# Mutating a minibinder against a Capnocytophaga LytTR family regulator

The starting design is an 80-residue helical minibinder set against a mostly helical surface of a LytTR family transcriptional regulator from Capnocytophaga.

Target sequence: MGACKEQWAAFVWAYAQNYHAQQQGFERLSIRTAEGIELIPLASILYLQSDKGYTTFCLESRETILISKVLKVYEALLPASQFIRCHQSYLVNARYVRKYYKEGILELTTGEHIPVAERRRELVQQWLMKSE

Starting binder: HLSRRQRAVALESFIKQALQLIIQYADEPKDQARGNRMAEELLDDPSRAVFRRIFRALIGHGTNVRRTRELLAAVDALFQ

Backbone model:
């Protein structure tokens, strides 16, 4: 076994843990737009919507930001404890979910209605119920 | 050596770091479609071969070459 194998394992783990440590206190997302760099507080995001390779960030202010990156990337980068992929086209900030209707609709505190894909209804229900 | 759980955590970290590099690569309009395909491919199949193909493309494009090479080394060490 020798020290080299232990050094490689420690290197891999340290490298992975350094990323996780940098994500502590992750409260803003940096997005490059046509106008420059926008720093978007996660708490200000109502939901993200996908359309043909574009993602629209819909903010609580009703402002929208259009980005040409797929929703799947943001699903992977945003905290899964706060954002739920309820539909192939929607990633919703659970902070703003007011009500779930059994026919597969999320109502947000701002009045928006977001569809829940049939195959995700059970997952979304379980996710919403575990808050307590 | 790393446990099965530790390997899964490390892989998740490496996927996220690779996605951040792909975002930097796809910063210009001409690269957006390819960047989206790379991200989708990696999320579907986070294998050593897919990581290496993506990193070679990023290095060849000049995207954050030092960090990309460091992450490639970490991925290689994870997969042996």
């Amino acid at each position: 076994m020798g020290a080299c194998k232990e050094q490689w394992a420690a290197f891999v783990w340290a490298y992975a843990q350094n990323y996780h440590a940098q994500q502590q206190g992750f409260e803003r997302l940096s997005i490059r737009t046509a106008e420059g760099i926008e720093l978007i507080p996660l708490a200000s995001i109502l939901y993200l919507q996908s359309d043909k390779g574009y993602t629209t960030f819909c903010l609580e202010s009703r402002e929208t930001i259009l980005i040409s990156k797929v929703l799947k990337v943001y699903e992977a980068l945003l905290p899964a404890s706060q954002f739920i992929r309820c539909h192939q086209s929607y990633l919703v900030n659970a902070r703003y979910v007011r009500k779930y209707y059994k026919e597969g609709i999320l109502e947000l505190t701002t009045g928006e209605h977001i569809p829940v894909a049939e195959r995700r209804r059970e997952l979304v229900q379980q996710w919403l119920m575990k808050s307590e | 050596h790393l446990s099965r759980r530790q390997r899964a955590v490390a892989l998740e970290s490496f996927i996220k770091q690779a996605l951040q590099l792909i975002i930097q690569y796809a910063d210009e309009p001409k690269d957006q479609a390819r960047g989206n395909r790379m991200a989708e491919e990696l999320l579907d199949d986070p294998s050593r071969a897919v990581f290496r193909r993506i990193f070679r493309a990023l290095i060849g494009h000049g995207t954050n070459v030092r960090r990309t090479r460091e992450l490639l080394a970490a991925v290689d060490a994870l997969f042996q």

The binder's N-terminal loop and helices 1 and 4 lie along the target helix carrying Trp8, Val12, Trp13, Tyr15 and Tyr19. The far end of helix 1 joins helix 2 in covering a second patch, from target Ser68 to Leu77.

All structures are predicted, and each effect reflects a computed assessment of the interface, not a measurement. Every step is compared with the working design, the best one up to that point.

## I23L + L71S

This pair is computed to be strongly unfavorable. Binder Ile23 rests against target Lys69 and Val73, and binder Leu71 against target Tyr15, but the variant has no reliable placement. Leucine branches differently and serine gives up nonpolar surface, so either could be responsible.

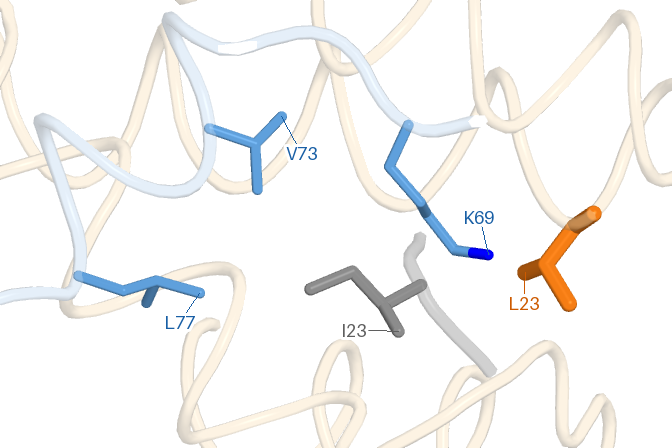
I23L, overlaid on the earlier pose, with target Lys69, Val73 and Leu77; the old side chain is gray, the new one orange and the target blue. Only one of the repeated predictions is pictured each time, with dashes for its possible hydrogen bonds; the text goes by what most predictions agree on, which may be fewer bonds.

## E40W

Tryptophan here is computed to be very unfavorable. Glu40, on binder helix 2, lies against target Val70, and with Trp40 the complex becomes uncertain. A nonpolar neighbor evidently does not guarantee that a large ring will suit the site.

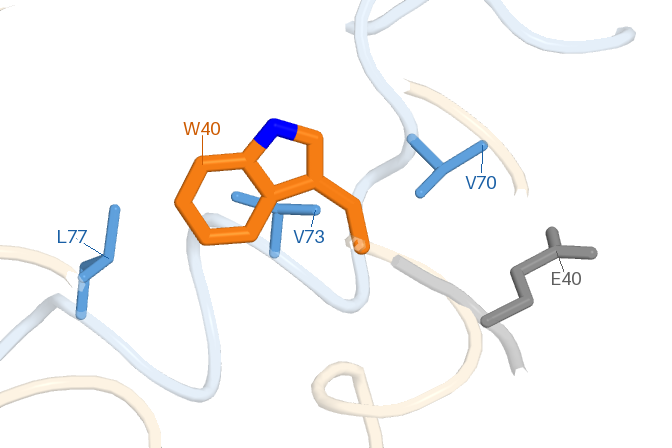
E40W, overlaid on the earlier pose, with target Val70, Val73 and Leu77.

## L19M + R67Q

Together these are computed to be unfavorable. Binder Leu19 meets target Leu77, while binder Arg67 only grazes target Tyr15. The variant cannot be placed with confidence. Replacing a branched leucine with flexible methionine may loosen the fit, but R67Q is not ruled out.

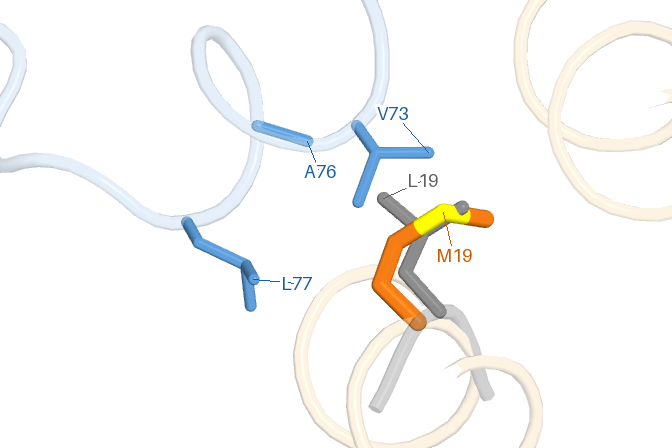
L19M with target Val73, Ala76 and Leu77.

## S13A + A74V

The combination is computed to be favorable and becomes the working design. Binder Ser13 hydrogen bonds to the backbone of target Ala16; Ala13 gives up that bond and nestles among target Ala16, Tyr19 and His20. On binder helix 4, Ala74 touches target Phe11 and Tyr15, whereas Val74 reaches Trp8, Phe11 and Val12.

Target His20 also gains a hydrogen bond from the backbone of binder Val9 and a contact with binder Glu12, though some contacts elsewhere lapse. Both mutations plausibly improve nonpolar fit, and neither can take the credit alone.

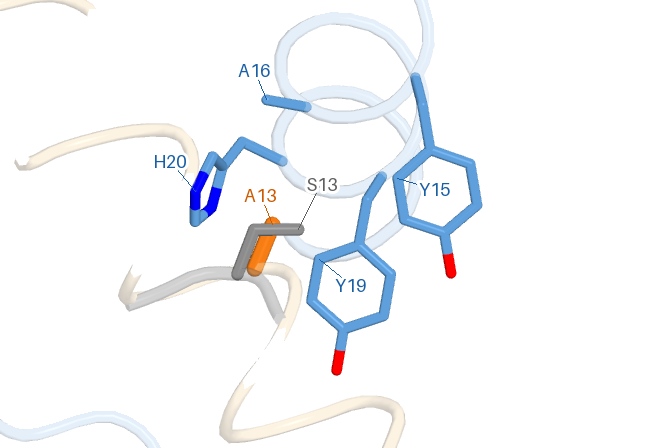
S13A with target Tyr15, Ala16, Tyr19 and His20.

## Q6E

This mutation is computed to be unfavorable. Binder position 6 leans on target Trp13 as either glutamine or glutamate, while binder Gln20 loses touch with target Leu77. A negative charge may sit less comfortably beside the indole ring, but the contacts give no clear explanation.

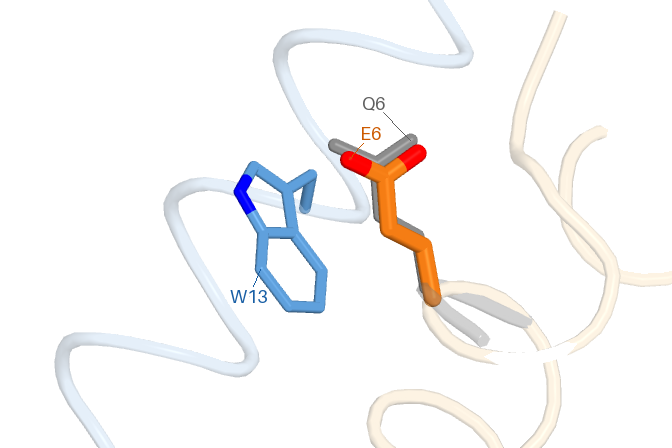
Q6E with target Trp13.

## E40K

The computed effect of reversing this charge is strongly unfavorable. Binder Glu40's contact with target Val70 gives way to an uncertain complex. Target Lys72 is nearby and could repel a lysine, although the glutamate shows no salt bridge to it. Since neutral tryptophan also fares poorly, losing glutamate itself may be the common problem.

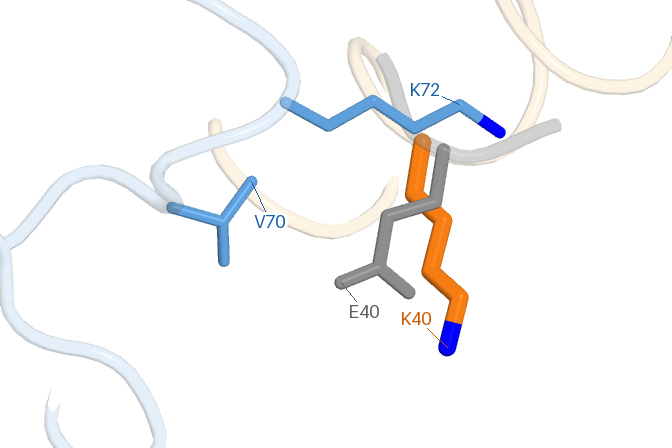
E40K with target Val70 and Lys72.

## N36T

Threonine is computed to be highly unfavorable. Binder Asn36 hydrogen bonds to the backbone of target Ser68 and Val70, and the variant has no dependable pose. Threonine's shorter, beta-branched side chain probably cannot reproduce the amide's bonds to this loop.

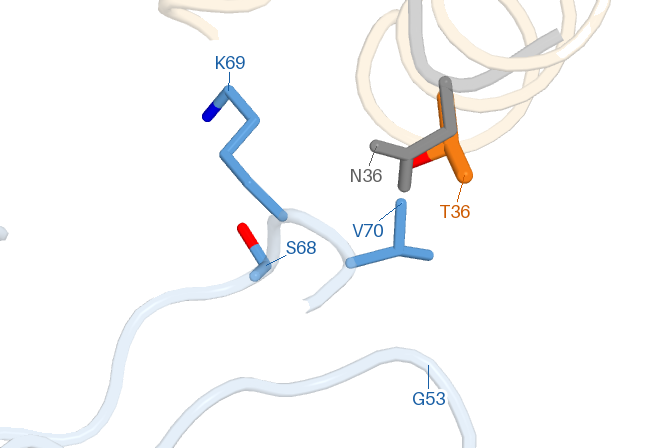
N36T with target Gly53, Ser68, Lys69 and Val70.

## E12K + V74P

These two are computed to be strongly unfavorable. Binder Glu12 touches target His20, and binder Val74 sits among target Trp8, Phe11 and Val12; the new arrangement is unresolved. Proline can disrupt a helix and lysine reverses a charge, but this step cannot separate the effects.

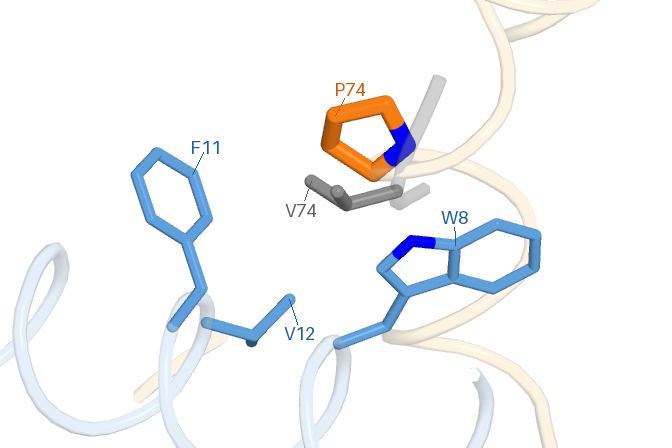
V74P, overlaid on the earlier pose, with target Trp8, Phe11 and Val12.

## A13M

Methionine here is computed to be unfavorable. Binder Met13 keeps alanine's contacts with target Ala16 and Tyr19 but trades His20 for Tyr15. Meanwhile, target Tyr15 loses its contact with binder Phe14 and its hydrogen bond with binder Gln17. The longer side chain seems to displace its neighbors.

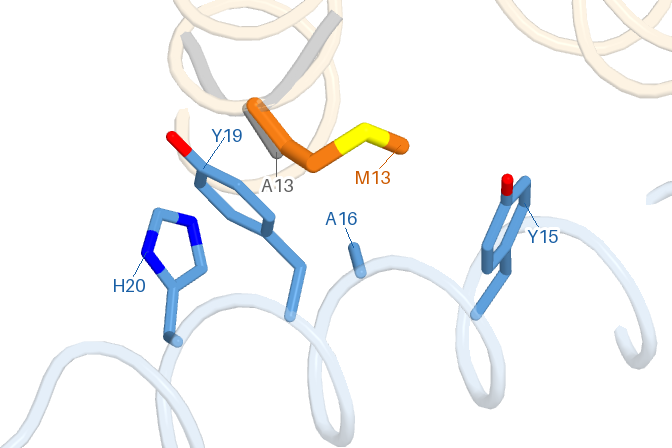
A13M with target Tyr15, Ala16, Tyr19 and His20.

## E12G + E40N

Removing both glutamates is computed to be very unfavorable. Binder Glu12 lies against target His20 and binder Glu40 against target Val70, and without them the model finds no convincing pose. Glycine can weaken a helix, and asparagine is shorter and uncharged; either may contribute.

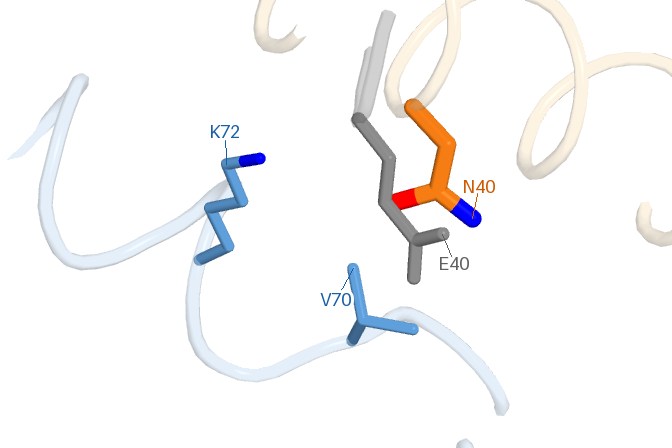
E40N with target Val70 and Lys72.

## L19F + Q20L

A strongly unfavorable effect is computed for this pair. Binder Leu19 and Gln20 both touch target Leu77, and the variant's placement is unreliable. Extra hydrophobicity might seem to suit a leucine partner, but the ring may crowd it, or the lost amide may matter.

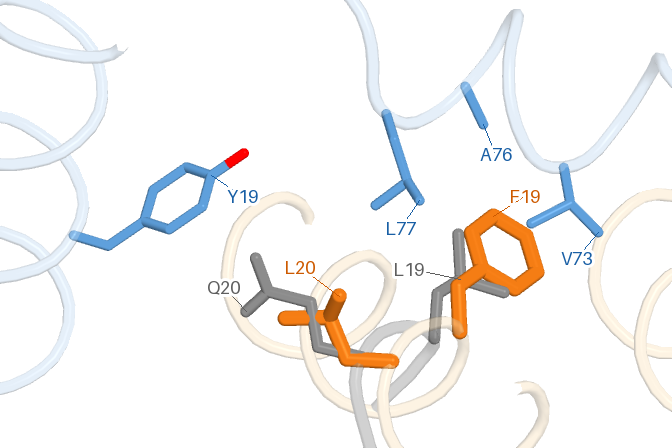
L19F + Q20L with target Tyr19, Val73, Ala76 and Leu77.

## E12K

On its own, E12K is computed to be strongly unfavorable, so the earlier pairing does not need proline to explain its result. Binder Glu12 adjoins target His20, while Lys12 leaves the complex poorly defined. An acid is plausibly the better neighbor for histidine, which can donate a hydrogen bond or carry positive charge.

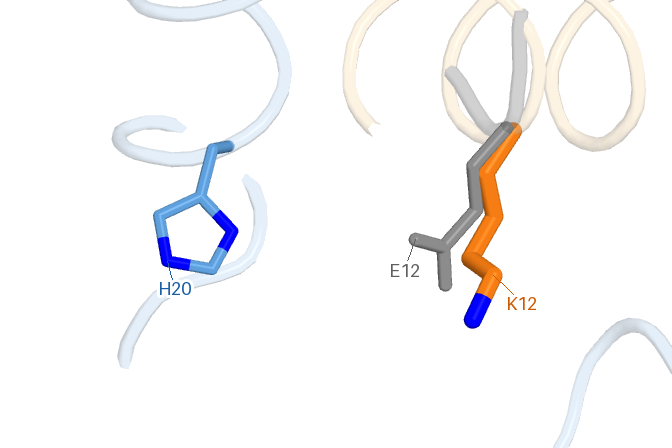
E12K with target His20.

## L2N

This mutation is computed to be markedly unfavorable. Leu2, in the binder's N-terminal loop, covers target Ala9, and the asparagine variant cannot be positioned reliably. A polar amide is probably a poor cover for this nonpolar end of the target helix.

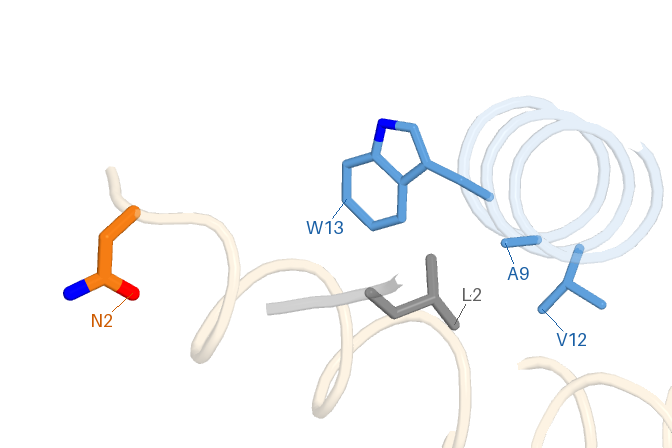
L2N, overlaid on the earlier pose, with target Ala9, Val12 and Trp13.

## L19V

Valine is computed to be unfavorable. Binder Val19 still reaches target Leu77, as leucine does, but binder Lys16 loses that same residue and binder Leu78 loses target Val12. Along with the methionine and phenylalanine variants, both confounded by second mutations, this suggests that leucine's particular shape matters.

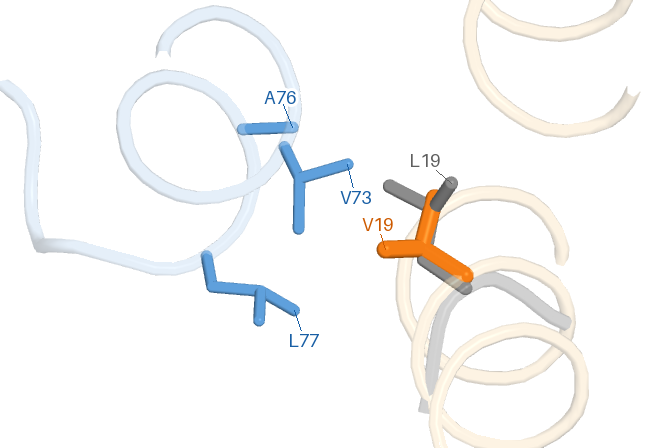
L19V with target Val73, Ala76 and Leu77.

## Q32N

Shortening this side chain is computed to be favorable, and the working design adopts it. Binder Asn32 retains glutamine's hydrogen bond to target Ser68 and also rests against it. Binder Asn36 gains a bond to the backbone of target Gly53, and the backbone of binder Ala26 bonds to target Lys69. The shorter amide may let helix 2 settle more snugly on the target loops.

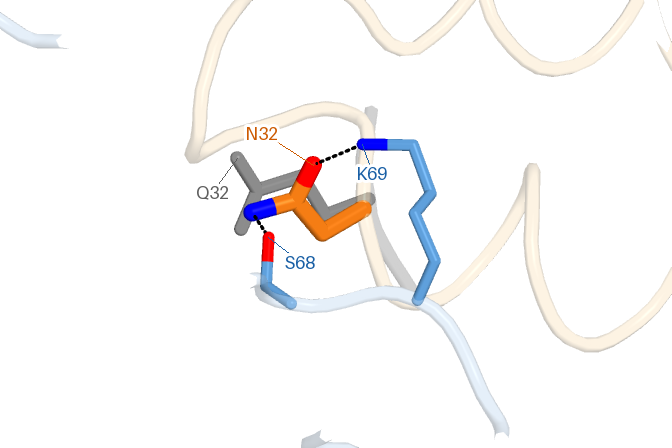
Q32N with target Ser68 and Lys69.

## A13L

Leucine here is computed to be strongly unfavorable. Binder Leu13 touches target Ala16 and Tyr19 but loses alanine's contact with His20. Binder Val9 and Glu12 also part from that histidine. As with methionine, added bulk appears to disturb a close fit between helices.

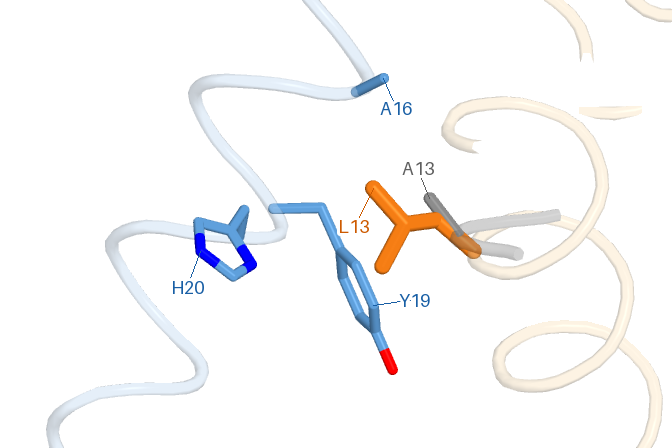
A13L with target Ala16, Tyr19 and His20.

## H1E + A13L

This pair is also computed to be strongly unfavorable. Binder His1 only brushes target Glu6 and Ala9, whereas binder Ala13 sits against target Ala16, Tyr19 and His20. No trustworthy pose emerges. A13L is already costly alone, so H1E offers no rescue and its own effect remains unclear.

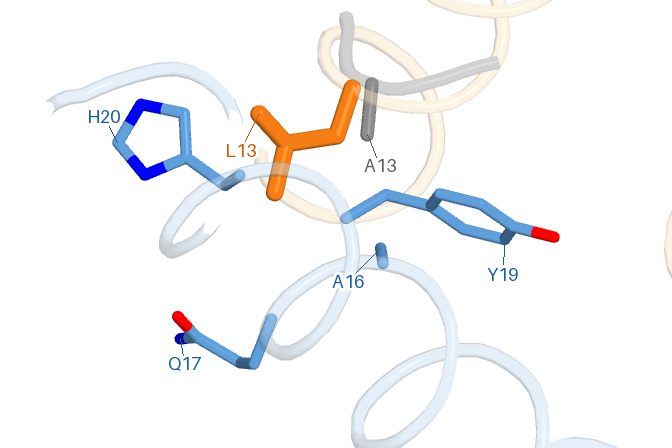
A13L with target Ala16, Gln17, Tyr19 and His20.

## P29R

Arginine is computed to be strongly favorable and joins the working design. Neither proline nor arginine at binder position 29 touches the target consistently. Nearby, binder Asp27 switches its salt bridge from target Arg32 to Lys69, while the hydrogen bonds from binder Ala26 to target Lys69 and binder Asn32 to target Ser68 disappear.

Removing proline may relax the backbone at the end of helix 1, but direct contacts do not explain the gain.

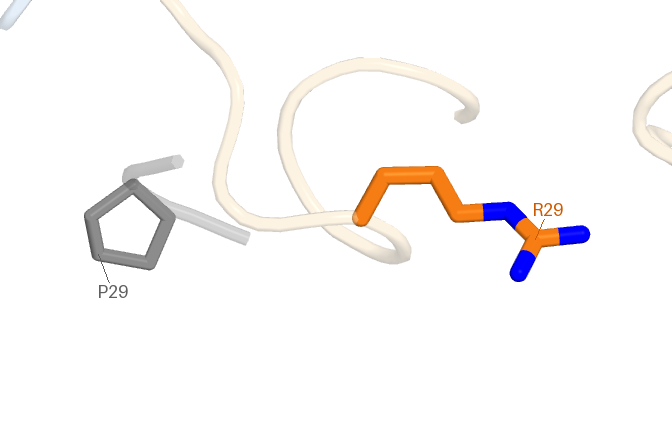
P29R, with the old binder overlaid on the new pose and no target residue near enough to draw.

## L43I

This swap is computed to be roughly neutral and is not carried forward. Binder Leu43 touches target Lys72, and Ile43 adds target Ala76. The site appears to accept either shape, and an extra contact need not bring a benefit.

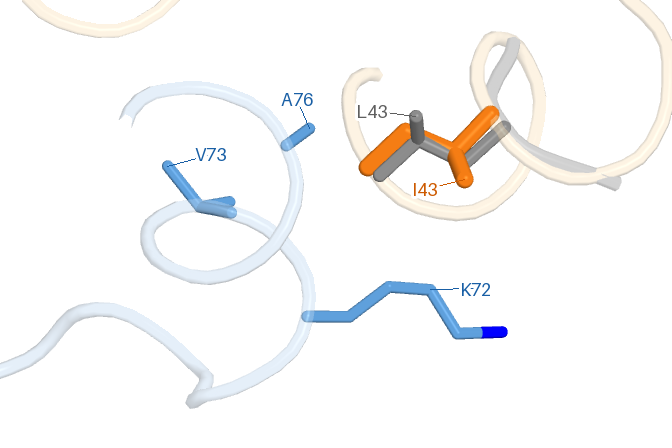
L43I with target Lys72, Val73 and Ala76.

## The resulting design

The best design overall carries S13A + P29R + Q32N + A74V. It is computed to be far more favorable than the start, with a confidently predicted interface.

Final binder: HLSRRQRAVALEAFIKQALQLIIQYADERKDNARGNRMAEELLDDPSRAVFRRIFRALIGHGTNVRRTRELLAVVDALFQ

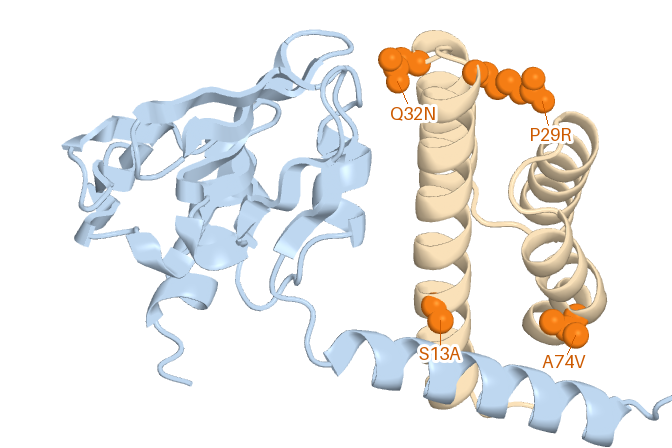
The final complex, with the target pale blue, the binder pale orange and side chains that differ from the start as orange spheres.

## What this target wants from a binder

Along the target helix from Trp8 to His20, the predictions favor closely fitted nonpolar side chains. That means binder Leu2 at target Ala9 and Trp13, and a small residue at binder position 13 against target Ala16, Tyr19 and His20. Binder Val74 suits target Trp8, Phe11 and Val12, though its benefit is seen only together with Ala13. Neutral binder Gln6 is preferred beside target Trp13, and acidic binder Glu12 beside target His20.

On the second patch, they favor binder Leu19 against target Leu77 and binder Glu40 against target Val70, with either leucine or isoleucine at binder position 43. The target loops suit short amides: binder Asn32 bonds to target Lys69, and binder Asn36 to the backbone of target Gly53 and Val70. Arginine is preferred to proline at binder position 29, probably for indirect reasons.

The changes they discourage in the binder are bulk at position 13, lysine at 12 or 40, tryptophan at 40, asparagine at 2, glutamate at 6, valine at 19 and threonine at 36.